Residue replacements in a nanobody against the PI3K gamma C2 domain

The target is the C2 domain of human phosphatidylinositol 4,5-bisphosphate 3-kinase catalytic subunit gamma (PI3K gamma).

Target sequence: CDRKFRVKIRGIDIPVLPRNTDLTVFVEANIQHGQQVLCQRRTSPKPFTEEVLWNVWLEFSIKIKDLPKGALLNLQIYCGKAPALSSKASAESPSSESKGKVQLLYYVNLLLIDHRFLLRRGEYVLHMWQISGKGEDQGSFNADKLTSATNPDKENSMSISILLD

Starting nanobody, numbered sequentially like the target: DVQLVESGGGLVQAGGSLRLSCAASGFDLDTGFMYWGRQAPGKGREWVSGIDLLVGNTYYASSVKGRFTISRDNAKNTLYLQMNNLKPEDTALYYCATREYSFGGPIQKKEYWGQGTQVTVSS

Here is the predicted structure of the unmutated complex.
């Protein structure tokens, strides 16, 4: 109960790569409640290929016991041009503007505490929602409906593999 | 400051073609999401076509699929909508817009749009 919450980001799979081959990709994981981001972690950027593996634990500063009811794990896929996402440049370079040119491509939500008040555990392969110009997404954000289970286009979407222990 | 200026509208007979242009400033066409929308008199806004600028995927409403083509020219920083086989029901004020989604947090969106260009299709 005093353990910090963590999630293992195993990797992502996408059936069809973007046409631009000079892209890098990273995962941002947010613990959120309502409209508030309680804690945020990111993987390192990697070349964007059909399968990208990190196999990394992201440990959050929030303890499991402190997760509120309705807390979501929000997973976001960001992409940018390769030089803009270099992690090596952050320590020595003042050019932070080039690192800020990223684009959100995919997202998915997972409710962390189920209806029985138990923390979700195990391996998940989540089918992500694609950020697009679809008319339906111009209304309101609805976290309950933006999960893997409700995704209407699972065959053509990116998937993300995670582990919760 | 994001600025979007549409042009290329006008009066055209049914079956005809028009190409709309959206000149952008304060916003590069190398990342982000842009779309065309339209608003007919007395009706709500309708999303027409969109493009993901980083990866190049295009999207169309069912009412225009096969007739309209969205494209861009990064050198001119301009988004286009080629409209073929126009019908009287396509008559509307056409506007371009950007849609930004949050970076580093819950997904929220913010939109910027131009004033629009009128397209009128006579029977």
């Amino acid at each position: 109960c005093d353990r910090k919450f963590r999630v293992k980001i195993r990797g992502i799979d996408i059936p069809v790569l973007p046409r631009n081959t000079d892209l890098t990709v990273f995962v941002e994981a947010n613990i959120q409640h309502g409209q508030q981001v309680l804690c945020q972690r990111r993987t390192s950027p990697k070349p964007f290929t059909e399968e990208v593996l990190w196999n990394v634990w992201l440990e959050f500063s929030i303890k499991i016991k402190d997760l509120p009811k309705g807390a979501l794990l929000n997973l976001q896929i960001y992409c940018g041009k390769a030089p803009a996402l270099s992690s090596k440049a952050s320590a020595e370079s003042p050019s932070s503007e080039s690192k800020g040119k990223v684009q959100l491509l995919y997202y998915v939500n997972l409710l962390l505490i189920d209806h029985r008040f138990l923390l979700r555990r195990g391996e998940y392969v989540l089918h992500m929602w694609q950020i697009s110009g679809k008319g339906e997404d111009q209304g309101s954000f609805n976290a309950d409906k933006l999960t893997s289970a409700t995704n209407p286009d699972k065959e053509n979407s990116m998937s993300i593999s995670i582990l919760l222990d | 400051d994001v600025q979007l200026v549409e042009s290329g509208g006008g009066l055209v007979q049914a079956g005809g073609s028009l190409r709309l242009s959206c000149a952008a400033s304060g916003f590069d066409l190398d990342t982000g999401f842009m779309y065309w929308g339209r608003q007919a008199p007395g009706k709500g806004r309708e999303w027409v076509s969109g493009i993901d600028l980083l990866v190049g995927n295009t999207y169309y409403a069912s009412s225009v699929k096969g007739r309209f083509t969205i494209s861009r020219d990064n050198a001119k920083n301009t988004l286009y909508l080629q409209m073929n086989n126009l019908k009287p029901e396509d008559t509307a004020l056409y506007y371009c817009a950007t849609r930004e989604y949050s970076f580093g947090g819950p997904i929220q969106k913010k939109e910027y749009w131009g004033q629009g260009t009128q397209v009128t299709v006579s029977s």

All structures and effects on binding described here come from computational prediction rather than measurement.

If Asp52Asn, Phe103Thr and Pro106Leu were made in the nanobody, would you call the mutant a stronger or weaker binder?

Result: Much stronger, by prediction. In CDR3, Leu106 keeps proline's contacts with target Gln32 and Val37 and adds Gln35 and Asn142, while Thr103 only grazes a patch that phenylalanine rested against. In CDR2, Asn52 preserves the hydrogen bond to target Gln103, and nearby Val55 gains backbone hydrogen bonds with target Arg19 and Asn20. No single replacement can take the credit. All three enter the parent sequence, the best design so far, from which each new mutant is made.

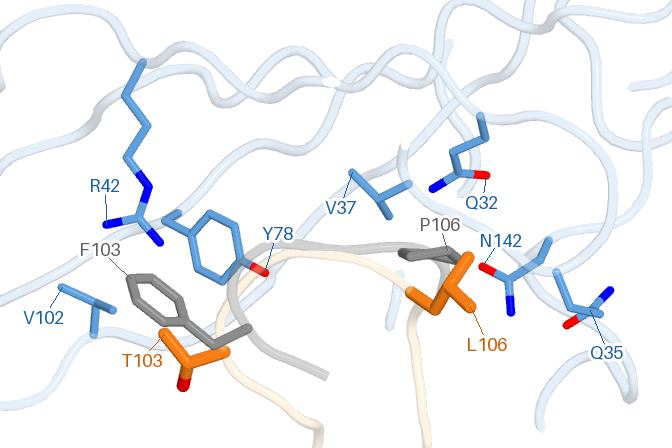
Pro106Leu and Phe103Thr, with old side chains in gray, new ones in orange and target residues, including Gln32, Val37, Arg42 and Tyr78, in blue. Dashes in these pictures mark polar contacts in a single prediction; a bond that most other predictions lack is treated as absent in the text.

Does the Tyr59Glu mutant represent an improvement in binding to the target?

Result: Yes, a slight predicted improvement. The CDR2 tyrosine lies against target Gly133 and Lys134, whereas glutamate hardly reaches Lys134. A negative charge may suit that lysine's neighborhood, though the contacts do not establish this. Glu59 joins the parent sequence.

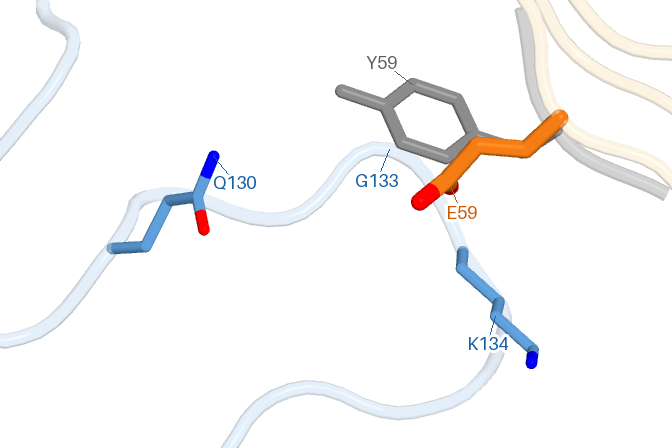
Tyr59Glu beside target Gln130, Gly133 and Lys134.

Would the Asp30Tyr mutant be a stronger or a weaker candidate for binding the target?

Result: Neither; it seems about equivalent in the prediction. This CDR1 position loses its salt bridge to target Lys101 but still rests against that lysine, suggesting that the charge pair is dispensable. The parent sequence keeps Asp30.

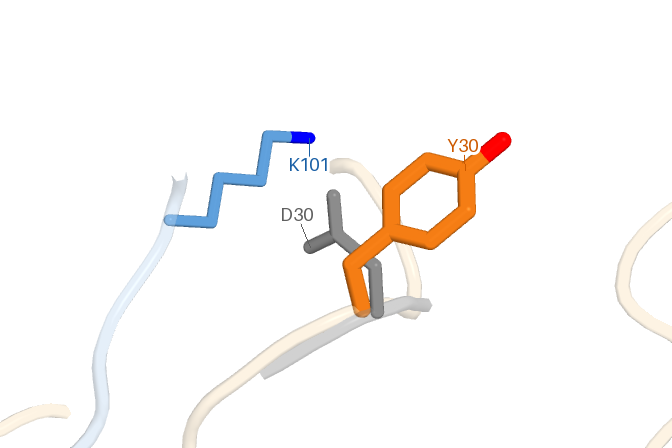
Asp30Tyr beside target Lys101.

Would Arg99Ile be a gain or a loss for binding to the target?

Result: A predicted gain. The CDR3 arginine hydrogen-bonds to the backbone of target Ser132 and Gly135 and forms a salt bridge with Asp137. Isoleucine gives these up and sits against target Gly133 and Lys134. A compact nonpolar side chain may fit this loop better than a flexible, charged one that is costly to strip of water. Ile99 is carried forward.

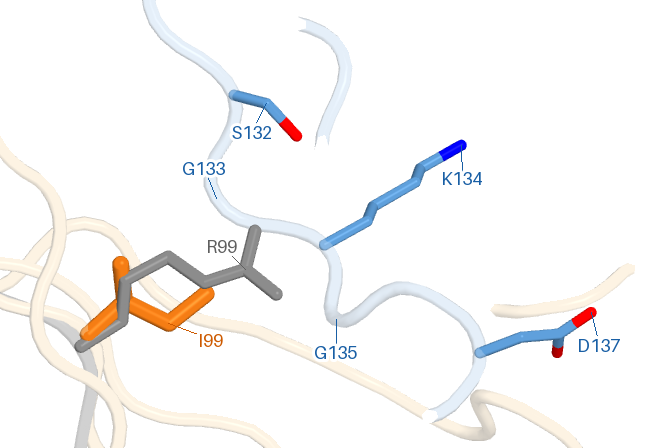
Arg99Ile with target Ser132, Gly133, Lys134, Gly135 and Asp137.

Would you expect Thr31Phe, Phe33Asn and Lys109Ser to help this binder engage the target?

Result: No, they are predicted to hinder engagement severely. In the parent sequence, Thr31 and Phe33 of CDR1 touch target Lys101 and the Ile131 to Gly133 stretch respectively, and Lys109 of CDR3 touches target Phe141. The mutant cannot be placed reliably on the target, so there are no new contacts to explain the drop. It is set aside.

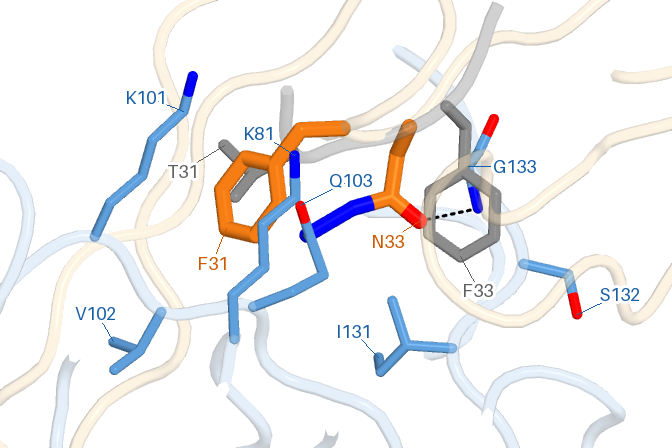
Phe33Asn and Thr31Phe with target Lys101, Gln103, Ile131 and Ser132.

Do Val55Asp, Gly105Ser and Lys109Leu leave binding unchanged?

Result: No, predicted binding goes down sharply. In CDR2, Asp55 keeps valine's contact with target Pro18 but loses Leu23 and Leu105. In CDR3, Ser105 loses glycine's backbone hydrogen bond to target Glu28, and position 109 trades target Phe141 for Asp137 and Gln138. A charge facing a nonpolar patch is one plausible cost, but the three effects cannot be separated. None is kept.

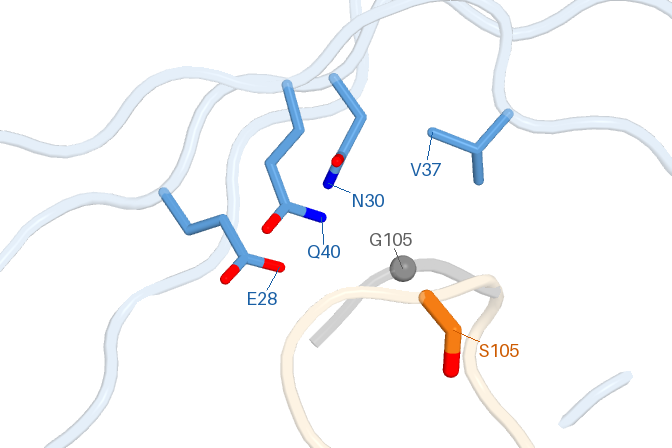
Gly105Ser with target Glu28, Asn30, Val37 and Gln40.

If Phe33Asn, Val55Leu and Gly104Tyr were made, would you call the mutant a stronger or weaker binder?

Result: Far weaker, as modelled. The nanobody docks differently. Asn33 lacks the ring's contacts with target Ile131 and Ser132, Leu55 lacks the backbone bonds to target Arg19 and Asn20, and position 104 in CDR3 leaves target Tyr78 for Ser98 and Lys99. Any of these could contribute, and the parent sequence stands.

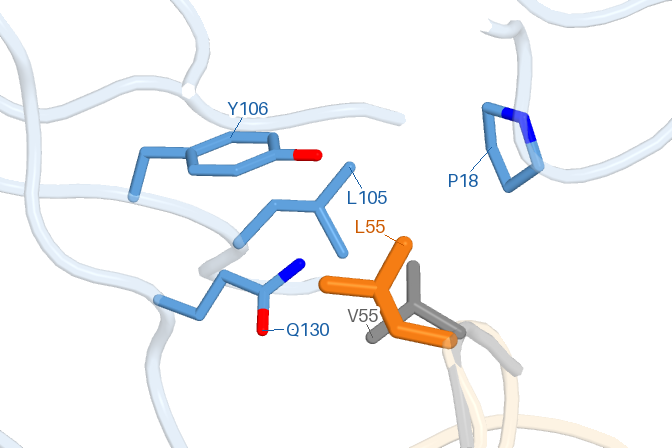
Val55Leu near target Pro18 and Leu105, with the old binder laid onto the new pose.

Does the mutant with Glu59Tyr, Gly105Ser and Leu106Ser represent an improvement in binding?

Result: No, a large predicted regression. In a different binding orientation, Tyr59 hydrogen-bonds to target Gln130 and Ile131, and Ser105 bonds to target Arg42 instead of Glu28 and Gln76. Ser106 loses leucine's packing against target Gln32, Gln35 and Val37. Because tyrosine at 59 was only slightly less favorable earlier, the serines are the likelier cause. Nothing is carried forward.

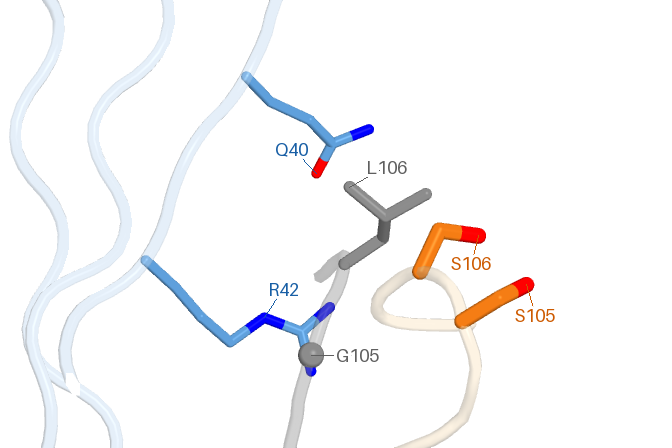
Gly105Ser and Leu106Ser near target Gln40 and Arg42, with the old binder superimposed on the new pose.

Would the Val55Ser mutant be a stronger or a weaker candidate for binding the target?

Result: Much weaker, the prediction suggests. Valine nestles against target Pro18, Leu23 and Leu105 while its backbone pairs with Arg19 and Asn20. Serine retains only a bond to target Arg19, and the nanobody shifts, losing the bonds from its Gly32 and Asn52 to target Gln103. Valine's nonpolar branches probably hold CDR2 in place, and the parent sequence keeps Val55.

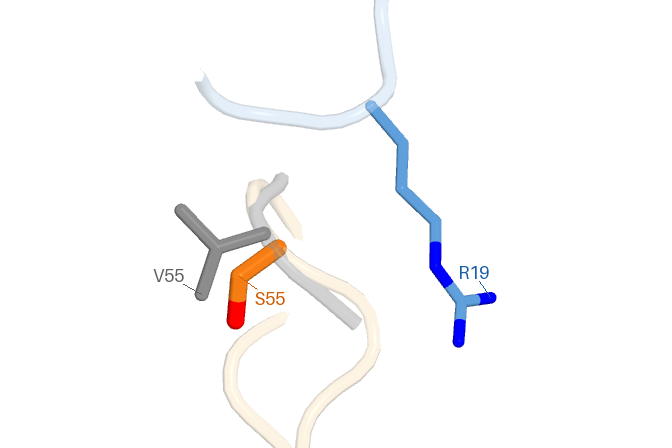
Val55Ser near target Arg19, with the old binder overlaid on the new pose.

Would Lys109Pro be a gain or a loss for binding to the target?

Result: A predicted loss. Proline touches target Gln138 in place of Phe141, and binder Phe33 and Tyr101 both lose their hold on target Ser132. Proline's restricted backbone may reshape this end of CDR3. Lys109 stays.

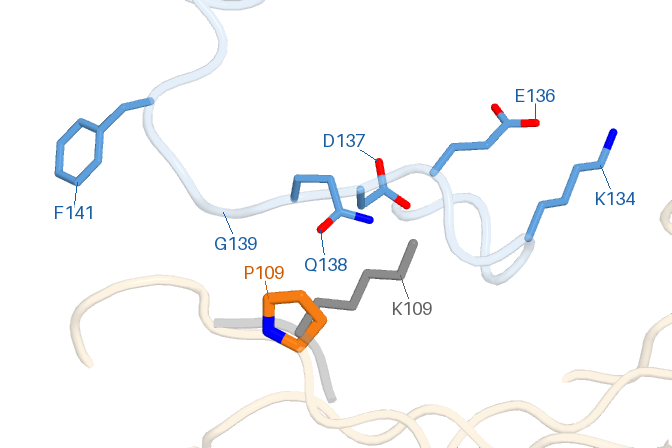
Lys109Pro with target Asp137, Gln138 and Phe141.

Would you expect Glu59Tyr, Ile99Arg and Leu106Pro to help this binder engage the target?

Result: No, they are expected to hinder it greatly. All three restore starting residues. Tyr59 returns to target Gly133 and Lys134, Arg99 reaches target Gly135 and Asp137, and Pro106 touches the same residues as leucine. Elsewhere in CDR3, Tyr101 and Gly105 lose hydrogen bonds to target Ser132 and Glu28 respectively, so the loop may sit less well. The parent sequence is unchanged.

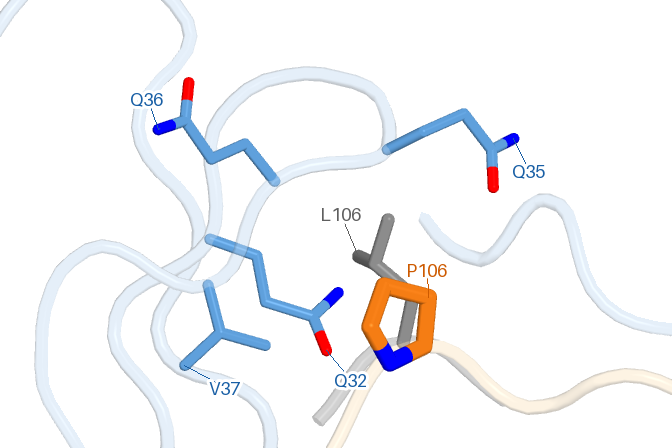
Leu106Pro with target Gln32, Gln35, Gln36 and Val37.

Does Ile107Gly leave binding unchanged?

Result: Yes, predicted binding is about the same. The CDR3 isoleucine lies against target Gln76, Leu104 and Tyr107, while glycine merely brushes target Phe141 and Asn142. New contacts elsewhere, including a salt bridge from binder Arg45 to target Glu136, may compensate. The parent sequence retains Ile107.

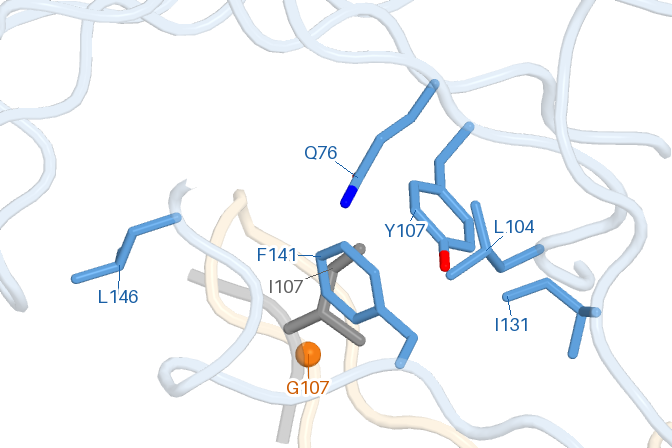
Ile107Gly with target Gln76, Leu104, Tyr107 and Phe141.

If Asn52Leu were made, would you call the mutant a stronger or weaker binder?

Result: Far weaker, by prediction. Leucine's side chain cannot form asparagine's hydrogen bond to target Gln103 and instead leans on target Ile131. The nanobody shifts, and its Phe33, Leu54 and Ile99 each lose a contact. Since aspartate also makes this bond, a small polar residue here probably helps align the interface. Asn52 stays.

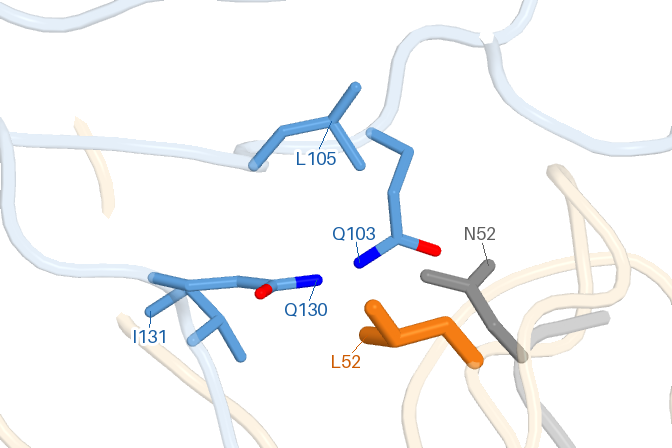
Asn52Leu with target Gln103, Leu105 and Ile131.

Does the Asn57Trp mutant represent an improvement in binding to the target?

Result: No; computed binding is about as before. In CDR2, tryptophan exchanges a hydrogen bond to the backbone of target Arg19 for one to Leu17, and spreads over target Ile14, Val16, Leu17 and Pro18. The contacts do not explain why this extra packing brings no benefit. Asn57 remains.

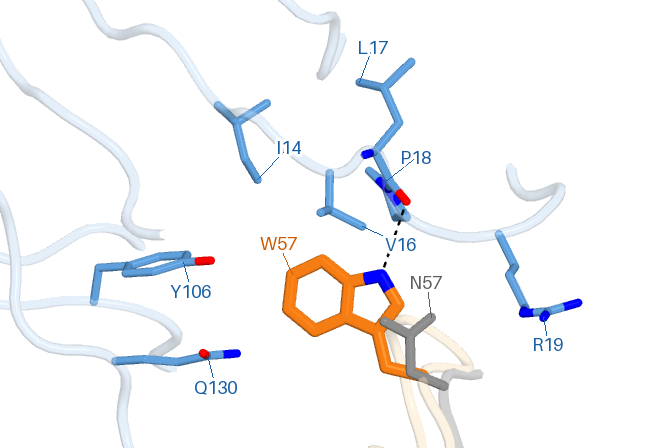
Asn57Trp with target Ile14, Val16, Leu17, Pro18 and Arg19.

Would the Val55Asn mutant be a stronger or a weaker candidate for binding the target?

Result: Much weaker, it seems from the model. The nanobody adopts another orientation, in which Asn55 hydrogen-bonds to target Gln130 and has none of valine's packing or backbone pairing. As with serine, a polar side chain appears poorly suited to the nonpolar patch. Val55 is retained.

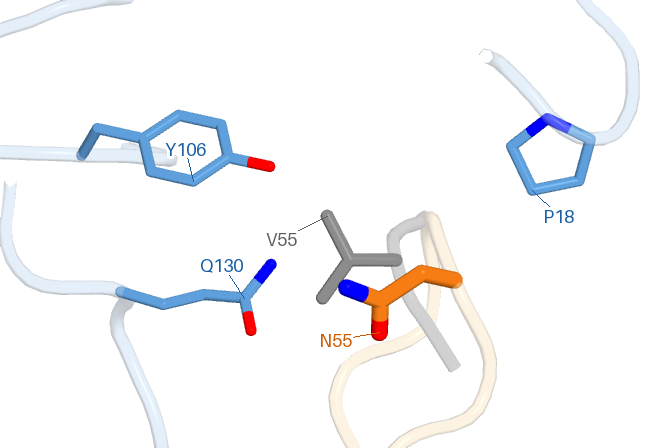
Val55Asn near target Pro18, Tyr106 and Gln130, with the old binder laid onto the new pose.

The best design overall carries Asp52Asn, Tyr59Glu, Arg99Ile, Phe103Thr and Pro106Leu. Its interface is modelled with confidence, and it is predicted to bind far better than the starting nanobody.

Final sequence: DVQLVESGGGLVQAGGSLRLSCAASGFDLDTGFMYWGRQAPGKGREWVSGINLLVGNTEYASSVKGRFTISRDNAKNTLYLQMNNLKPEDTALYYCATIEYSTGGLIQKKEYWGQGTQVTVSS

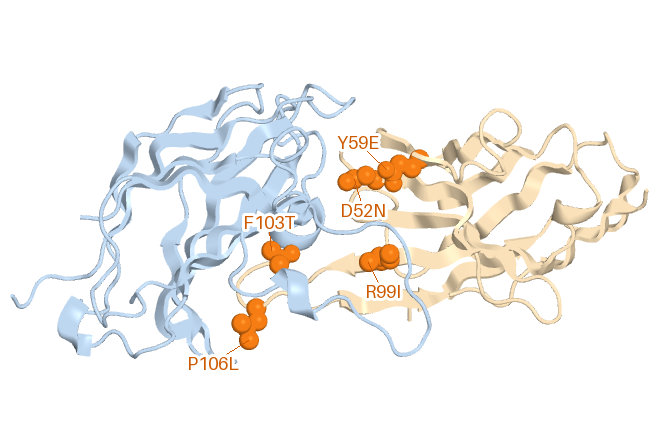
The whole final complex, with the target in pale blue, the binder in pale orange and side chains that differ from the start as orange spheres.

What does this target want from a binder? The predictions most clearly favor two CDR2 features: nonpolar valine at 55, against target Pro18, Leu23 and Leu105, and a small hydrogen-bonding residue at 52, facing target Gln103. Beside target Gly133 and Lys134, they prefer isoleucine to arginine at binder position 99 and, slightly, glutamate to tyrosine at 59. The favored design also has aromatic Phe33 on target Ile131 to Gly133, glycines at 104 and 105 bonding through their backbones to the target's strands, and Leu106 against target Val37, although these four were changed only in combinations.

The predictions argue against polar residues at binder position 55, leucine at 52 and proline at 109. Positions 30, 57 and 107 each tolerate a very different side chain without improving, so adding or removing a contact need not change predicted binding.